Mutating an antibody Fv against a DUF4327 family protein

The target was a DUF4327 family protein from Aphanizomenonaceae, or possibly one domain of it.

Target sequence (residues cited without a prefix): MTQQVIHPMVKLQRKVQSLIESNIIKPTDSIWKIALLYGDDWQHWKRELQDFGFSMQDPIGELLAVEAWDEE

Starting Fv (heavy chain H: and light chain L:, each numbered sequentially): VH: EVQLVESGGGLVQPGGSLRLSCAASGFSISTATIHWVRQAPGKGLEWVAEFQGLLGTTYYADSVKGRFTISADTSKNTAYLQMNSLRAEDTAVYYCARFNKRRSRGGKVSYLTYWGQGTLVTVSS VL: DIQMTQSPSSLSASVGDRVTITCRASQSISDSLAWYQQKPGKAPKLLIYSTDDLSSGVPSRFSGSRSGTDFTLTISSLQPEDFATYYCQQHFYHPLTFGQGTKVEIK

This is the structural model for those sequences.
């Protein structure tokens, strides 16, 4: 049986892409702008992003360019 | 084995149109990012366009925006570059490439690139 | 857009020489810079990514370094097979721009 396991970071990428399609954010915006949109859940996502090596000043487009997320 | 094979290059008059194909094997384009990079004779590399299969997004260099369209057919595992309103300066070898960026916990970035052998587009009267 | 300014445009060197090629980004790109080798009639081949990480199968004579927005590719002991044109590319943000290239000729 084949299962589609969606990595949590792919779920984040899809949400961010949805916000871009709605013209709420742009790929050129820094990642911290996602924080302004997330409220209480932001502390979790900030930690996840930092664990994968992102700076909050990195452009959102850099997040969207990742094809695969590897757990240690 | 990851492979990319371009086709569809040829001679076309200015103002004409041409569609390039990039047939992929060894991976699915539905979750990959495919790029077109061109090289004019005797010149350097120029990034042209990008299709992010997983997210369905596209990006274009300013030099081709409004004239070129990148698309994909996942059933054929093939990406396309539709080139309209062609100009002499579009003359180049066009490469199809996959830039495979991965991120690991701890901040490691892995980056692999796979390139086709290119297809020549000549725009001349 | 992020411009990548590469120098020199060409150089000639002897087998065994230490060769350095530089690339300057017009703004911060963090460590997100790649170096490619291209031989005549062939597609580019990735040598280095993320400033100093060697791609699989690339000889250890190739190395990369960074100082701010200045990036350097070094070939510690030039070999006959290193005759090629070398390009830097930023992989930080769209459009993913290349330097203009450095042609390395072996005497």
């Amino acid at each position: 049986m084949t299962q589609q396991v969606i990595h949590p970071m792919v779920k984040l990428q899809r949400k961010v892409q949805s916000l871009i399609e709605s013209n709420i954010i742009k790929p050129t915006d820094s990642i911290w702008k996602i924080a302004l949109l997330y409220g209480d859940d932001w502390q979790h996502w900030k930690r996840e992003l930092q664990d994968f090596g992102f700076s909050m000043q990195d452009p959102i487009g850099e997040l969207l360019a990742v094809e695969a997320w590897d757990e240690e | 084995e990851v492979q990319l094979v371009e086709s569809g290059g040829g001679l076309v008059q200015p103002g004409g149109s041409l569609r390039l194909s990039c047939a992929a094997s060894g991976f699915s384009i539905s979750t990959a990012t495919i790029h077109w990079v061109r090289q004019a004779p005797g010149k350097g590399l120029e990034w042209v366009a990008e299709f992010q299969g997983l997210l369905g997004t596209t990006y274009y260099a300013d030099s081709v925006k409004g004239r070129f369209t990148i698309s994909a057919d996942t059933s054929k595992n093939t990406a396309y570059l539709q080139m309209n309103s062609l100009r002499a300066e579009d003359t180049a070898v066009y490469y199809c490439a996959r830039f495979n960026k991965r991120r690991s916990r701890g901040g490691k970035v892995s980056y692999l690139t796979y390139w086709g052998q290119g297809t020549l587009v000549t725009v001349s009267s | 857009d992020i411009q990548m300014t590469q120098s020199p445009s060409s150089l000639s060197a002897s087998v065994g020489d230490r060769v350095t090629i530089t690339c300057r980004a017009s703004q911060s790109i963090s460590d997100s810079l790649a170096w490619y080798q291209q031989k005549p009639g062939k597609a580019p081949k990735l040598l280095i990514y993320s400033t100093d990480d060697l791609s699989s199968g690339v000889p250890s004579r190739f190395s990369g370094s960074r100082s701010g927005t200045d990036f350097t590719l070094t070939i510690s002991s030039l070999q006959p097979e290193d005759f090629a044109t070398y390009y830097c590319q930023q992989h930080f943000y769209h459009p993913l721009t290349f330097g203009q290239g450095t042609k390395v000729e072996i005497k």

All structures here were computed, and every effect on binding is a prediction drawn from the modelled interface, not a measurement.

Step 1. H:S104T, in CDR-H3, increased predicted affinity. The serine had only grazed D51, F52 and D70, whereas threonine packed against D70 and E72. Its extra methyl group and branched shape may have filled the space better and steadied the loop. Elsewhere, H:Y59 gained a hydrogen bond to E21 and H:R105 settled against D51, although H:R103 lost its bond to the G53 backbone. This variant became the working design.

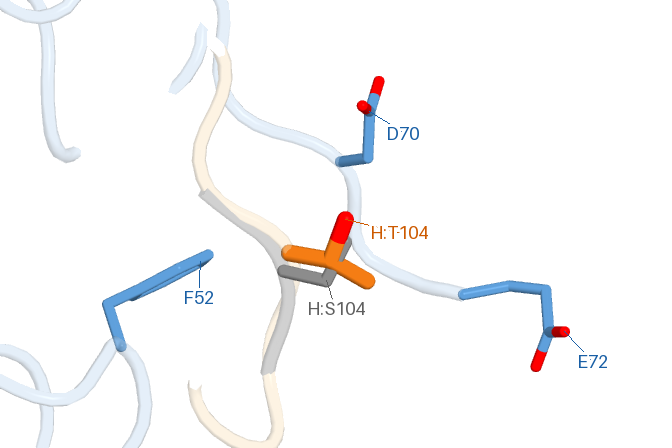
H:S104T beside F52, D70 and E72, with the old side chain gray, the new one orange and target residues blue. In every panel, a dashed line is a polar contact in that particular model; the discussion ignores those that don't recur across predictions.

Step 2. H:K101H + H:R102Y + H:R103G + L:S30F scored below the working design. In CDR-H3, histidine lost the lysine's salt bridge to E62, and tyrosine lost the arginine's salt bridge to D70. Glycine kept the backbone hydrogen bonds to A68 and D70 but gave up the packing of H:R103 on F52, F54, V66 and W69. In CDR-L1, phenylalanine reached T28 but lost the serine's hydrogen bond to E62. Removing positive charge opposite an acidic surface plausibly hurt, though no single mutation could be blamed.

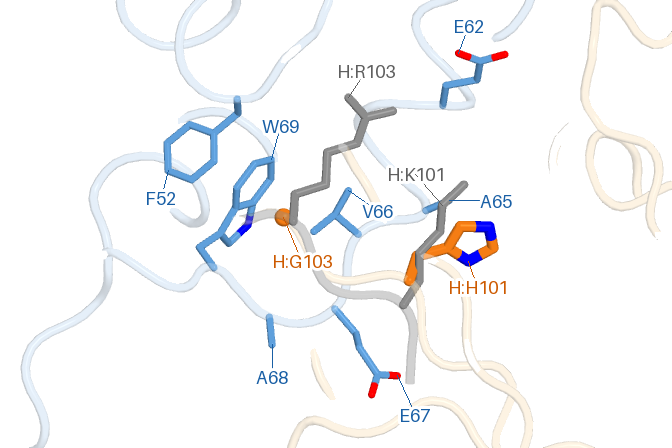
H:R103G and H:K101H with F52, E62, A65, V66, E67, A68 and W69.

Step 3. With H:R105K, predicted affinity was essentially unchanged. This CDR-H3 arginine had formed salt bridges with E48, D51 and E71. Lysine lost the one to D51 but preserved the others, along with the packing on F52 and the backbone bond to D70. A long, positively charged side chain of either kind seemed to serve. The working design kept arginine.

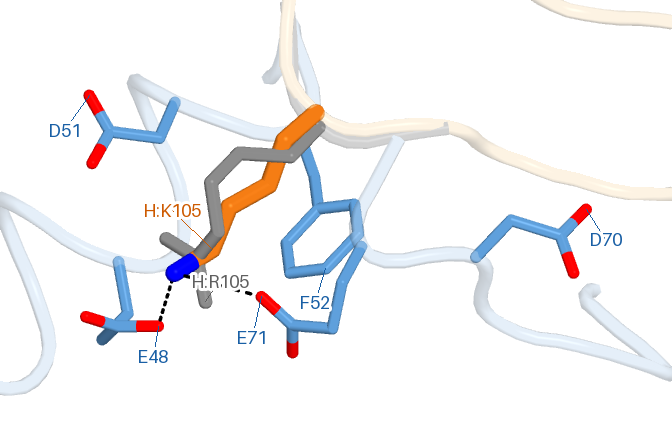
H:R105K among E48, D51, F52, D70 and E71.

Step 4. Predicted affinity fell with L:D31Q in CDR-L1. The aspartate had only brushed E62, and glutamine made no lasting contact. Removing a negative charge near a glutamate might have been expected to help, so local chemistry did not explain the result. Neighbouring L:S30 stopped packing on E62, and H:L55 and H:Y59 lost contacts with R14 and E21, respectively, suggesting an indirect effect. The aspartate stayed.

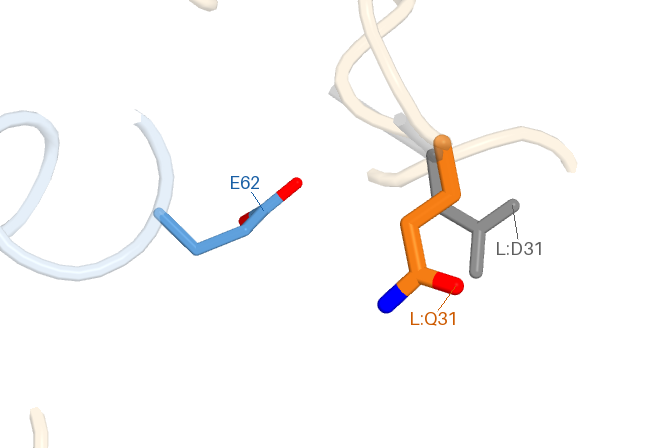
L:D31Q near E62.

Step 5. The combination H:S30A + H:Y59W + H:T104S + H:G106A was inferior by the score. Alanine at H:30, in CDR-H1, merely skimmed Q4. In CDR-H2, tryptophan packed on Q17 but, lacking the tyrosine hydroxyl, lost the hydrogen bonds to Q17 and E21. In CDR-H3, serine undid the packing gained in step 1, and alanine lost the backbone bond from H:G106 to D51. The reversion probably contributed, but the costs could not be separated, and none of these mutations was kept.

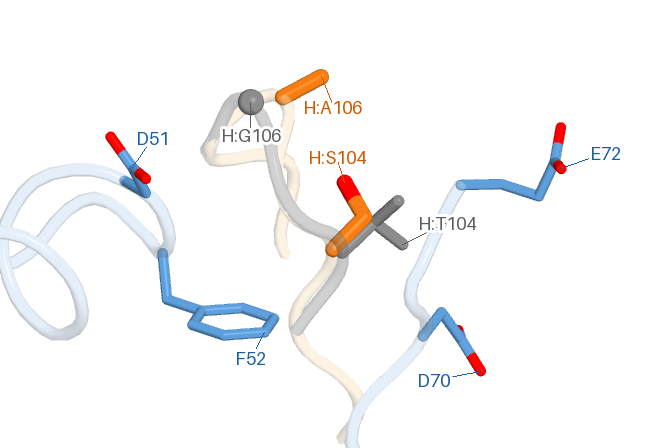
H:T104S and H:G106A alongside D51, F52, D70 and E72.

Step 6. H:G107N, in CDR-H3, decreased predicted affinity. Asparagine retained the glycine's backbone bond to D51 and added both packing and a hydrogen bond at G53. Further away, H:R103 gained a salt bridge to E62, while H:Y59 lost its bond to E21 and L:F92 left P27. The new local contacts were not enough, perhaps because the loop needed the backbone freedom of glycine. The mutation was dropped.

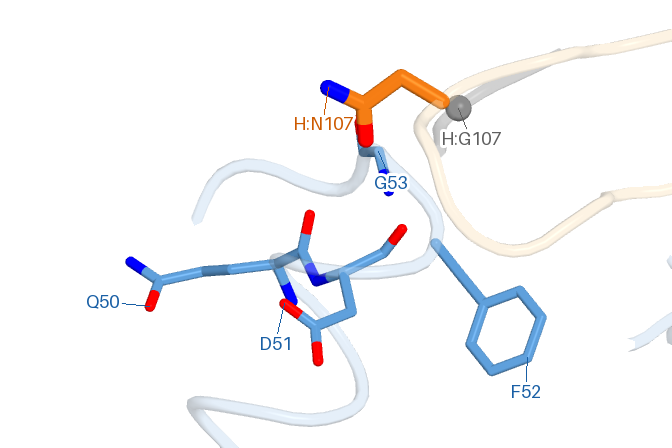
H:G107N next to Q50, D51, F52 and G53.

Step 7. H:L55I, in CDR-H2, scored below the working design. Leucine had rested on R14; isoleucine instead packed on Q17 and L64 and bonded to Q17 through its backbone. Meanwhile, H:Y59 lost its hydrogen bonds to Q17 and E21. The two side chains are equal in size, but isoleucine branches closer to the backbone, which may have reseated the loop less favorably. Leucine was retained.

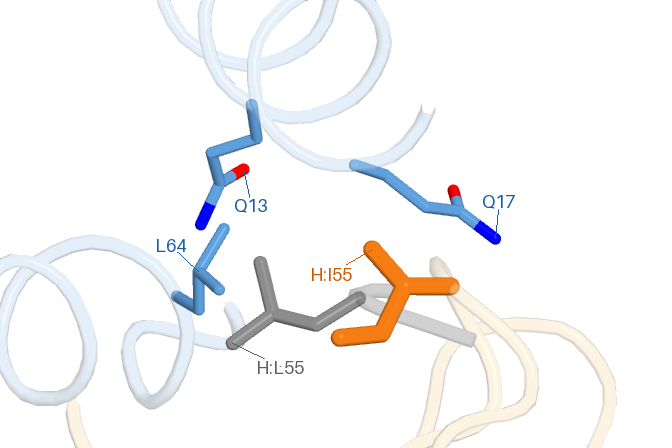
H:L55I with Q13, Q17 and L64, the old binder superimposed on the new pose.

Step 8. Predicted affinity fell sharply with H:G107A. The CDR-H3 backbone bond to D51 survived, although H:N100 stopped packing on E67 and H:Y59 lost its bond to E21. Alanine fared worse than the larger asparagine, so bulk alone was a poor explanation. A backbone shape that glycine adopts easily, asparagine sometimes tolerates and alanine resists would fit both results. Glycine stayed.

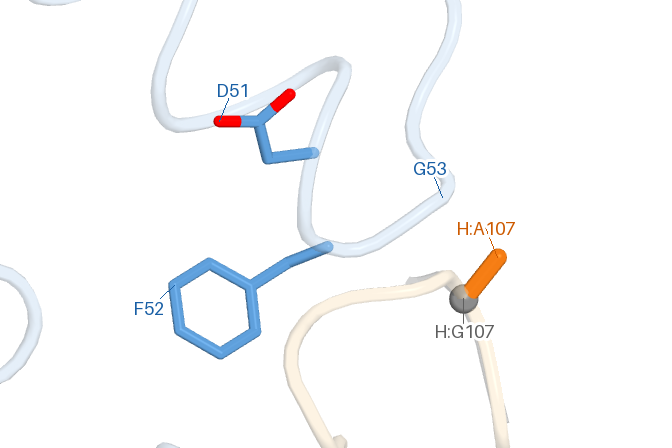
H:G107A beside D51, F52 and G53.

Step 9. For H:R98K, at the base of CDR-H3, predicted affinity decreased. Both side chains formed a salt bridge with E67, but with lysine, contacts were lost elsewhere: H:Y59 with E21, H:R105 packing on D51, and the L:S30 hydrogen bond to E62. Arginine's longer reach and broad charged tip may have positioned the target better. Unlike at H:105, charge alone did not seem sufficient, and arginine remained.

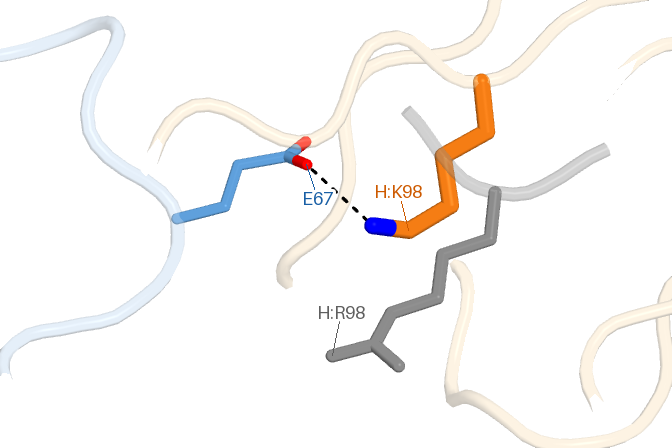
H:R98K facing E67.

Step 10. L:H91V, in CDR-L3, scored far below the working design and was discarded. Histidine had made only glancing contact with A65, and valine made no steady contact, too small a difference to explain the drop. In CDR-H3, however, H:N100 stopped packing on E67 and H:R105 on D51. The histidine may have supported that loop from the light-chain side.

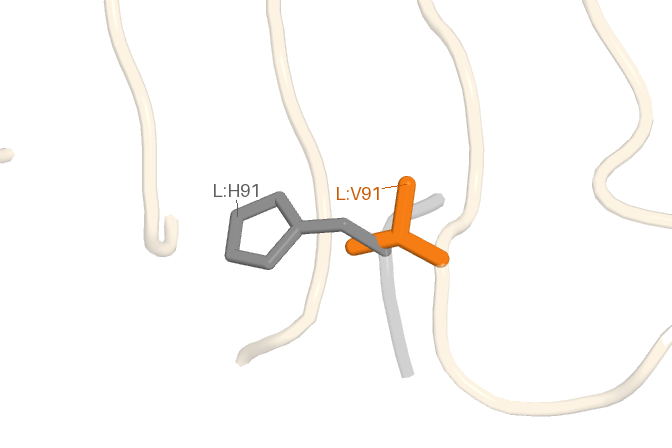
L:H91V, with the old binder superimposed on the new pose and no target residue close enough to draw.

Step 11. Predicted affinity rose with H:L54I in CDR-H2. Like leucine, isoleucine packed on V10 and made a backbone hydrogen bond to R14. The contacts therefore did not explain the gain, though a subtly better hydrophobic fit was possible. The same swap had hurt one position along, showing how local such preferences can be. H:I54 joined H:T104 in the working design.

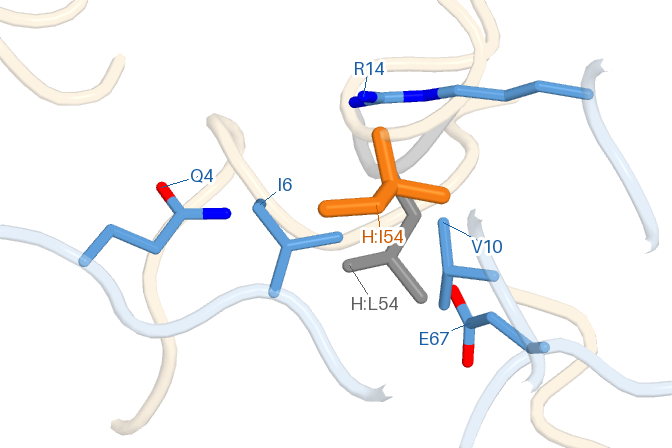
H:L54I among Q4, I6, V10, R14 and E67.

Step 12. H:R102P, in CDR-H3, brought a large decrease in predicted affinity. Arginine had packed on A68 and formed a salt bridge with D70, while proline hardly reached either. The backbone bonds from H:K101 to E67 and A68 also disappeared, as did that from H:G107 to D51. Proline restricts the backbone and has no amide hydrogen, so it probably disrupted the pairing with the target's A68–D70 strand. It was not kept.

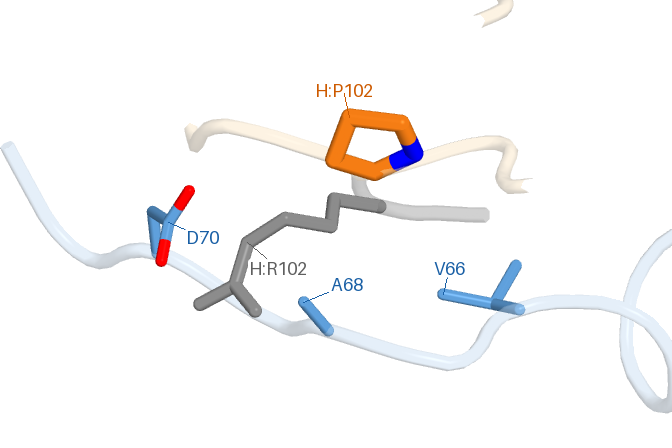
H:R102P opposite V66, A68 and D70.

Step 13. H:R102L was also far inferior by the score. Leucine packed on A68 and W69 but lost the salt bridge to D70, and H:I54 came away from V10. The backbone pairing survived this time. The missing charge may have mattered in this setting, or leucine may have suited the strand-like backbone poorly; the contacts could not distinguish these possibilities. The working design was unchanged.

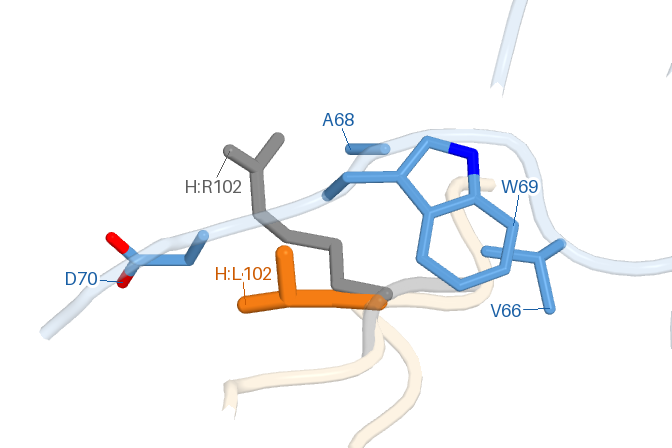
H:R102L with V66, A68, W69 and D70.

Step 14. H:Q52L + H:G53A + H:N100Y + H:R102I scored above the working design. In CDR-H2, leucine packed on A65, where glutamine had made no steady contact, while H:53 remained off the target. In CDR-H3, tyrosine kept the packing on E67, extended it to A68 and hydrogen-bonded to the E67 backbone. Isoleucine stayed on A68 without the D70 salt bridge, so that bridge was not indispensable; its branching may have suited strand pairing. The pose also shifted: H:I54 left V10 for P27 and G61, H:L55 reached P27, and H:T33 and L:F92 lost contacts with E67 and P59, respectively. Better hydrophobic packing plausibly outweighed the losses, but no mutation could be credited alone. All four were carried forward.

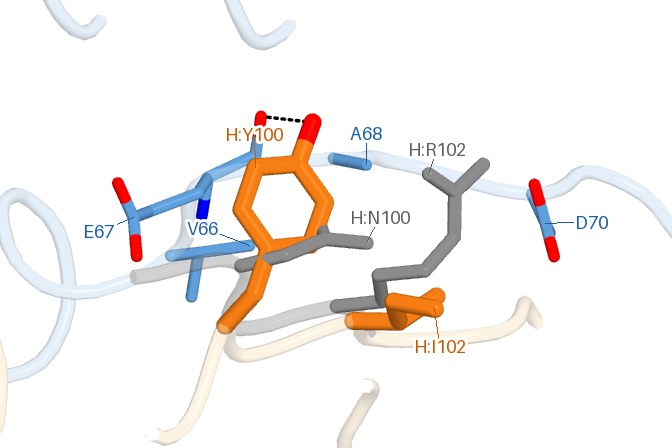
H:R102I and H:N100Y along V66, E67, A68 and D70.

Step 15. With H:L52M + H:F99A + H:R103K + H:G107A, predicted affinity fell steeply. In CDR-H2, methionine packed on E62 instead of A65. In CDR-H3, H:99 only grazed E67 before and after, and lysine kept most contacts of H:R103 but lost the bond to the G53 backbone. Alanine at H:107 lost the backbone bond to D51. H:K101 also lost its E62 salt bridge, and H:Y100 its bond to E67. Given step 8, H:G107A was a likely contributor, though the others may have added to the cost. The set was rejected.

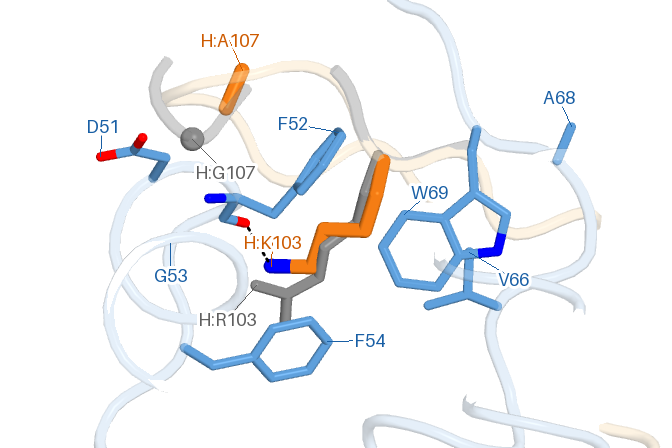
H:R103K and H:G107A with D51, F52, G53, F54, V66, A68 and W69.

The best design was the one from step 14, carrying H:Q52L + H:G53A + H:L54I + H:N100Y + H:R102I + H:S104T. It scored far above the starting Fv, and its interface was predicted with confidence.

Final sequence: VH: EVQLVESGGGLVQPGGSLRLSCAASGFSISTATIHWVRQAPGKGLEWVAEFLAILGTTYYADSVKGRFTISADTSKNTAYLQMNSLRAEDTAVYYCARFYKIRTRGGKVSYLTYWGQGTLVTVSS VL: DIQMTQSPSSLSASVGDRVTITCRASQSISDSLAWYQQKPGKAPKLLIYSTDDLSSGVPSRFSGSRSGTDFTLTISSLQPEDFATYYCQQHFYHPLTFGQGTKVEIK

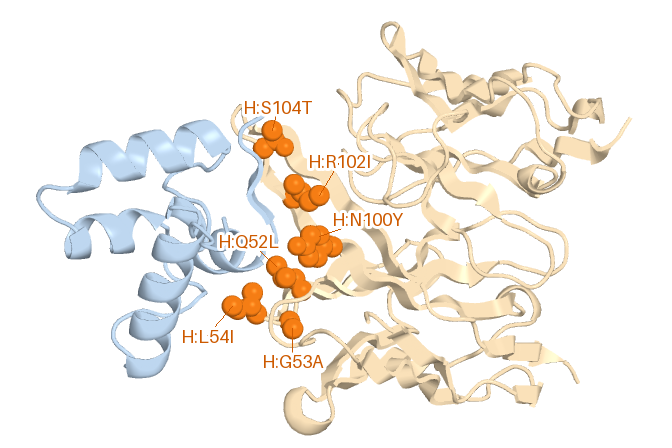
The final complex, with the target pale blue, the binder pale orange and side chains that differ from the start shown as orange spheres.

The predictions favored a CDR-H3 that paired its backbone with E67, A68 and D70 while presenting positive charge to the surrounding acidic residues. That meant arginine at H:98 for E67, lysine at H:101 for E62, and arginine or lysine at H:105 for E48 and E71. H:R103 laid its long side chain against F52, F54, V66 and W69. Threonine was preferred to serine at H:104, and glycines at H:106 and H:107 bonded to the D51 backbone. In CDR-H2, hydrophobic H:L52, H:I54 and H:L55 covered the patch around P27, G61, L64 and A65. H:L52, H:A53, H:Y100 and H:I102 were supported only as a group.

The predictions argued against replacing H:G107, putting proline or leucine at H:102, and stripping several positive charges from CDR-H3 at once. They also disfavored the seemingly mild H:R98K and H:L55I, as well as L:D31Q and L:H91V, at positions that mattered despite scarcely meeting the target.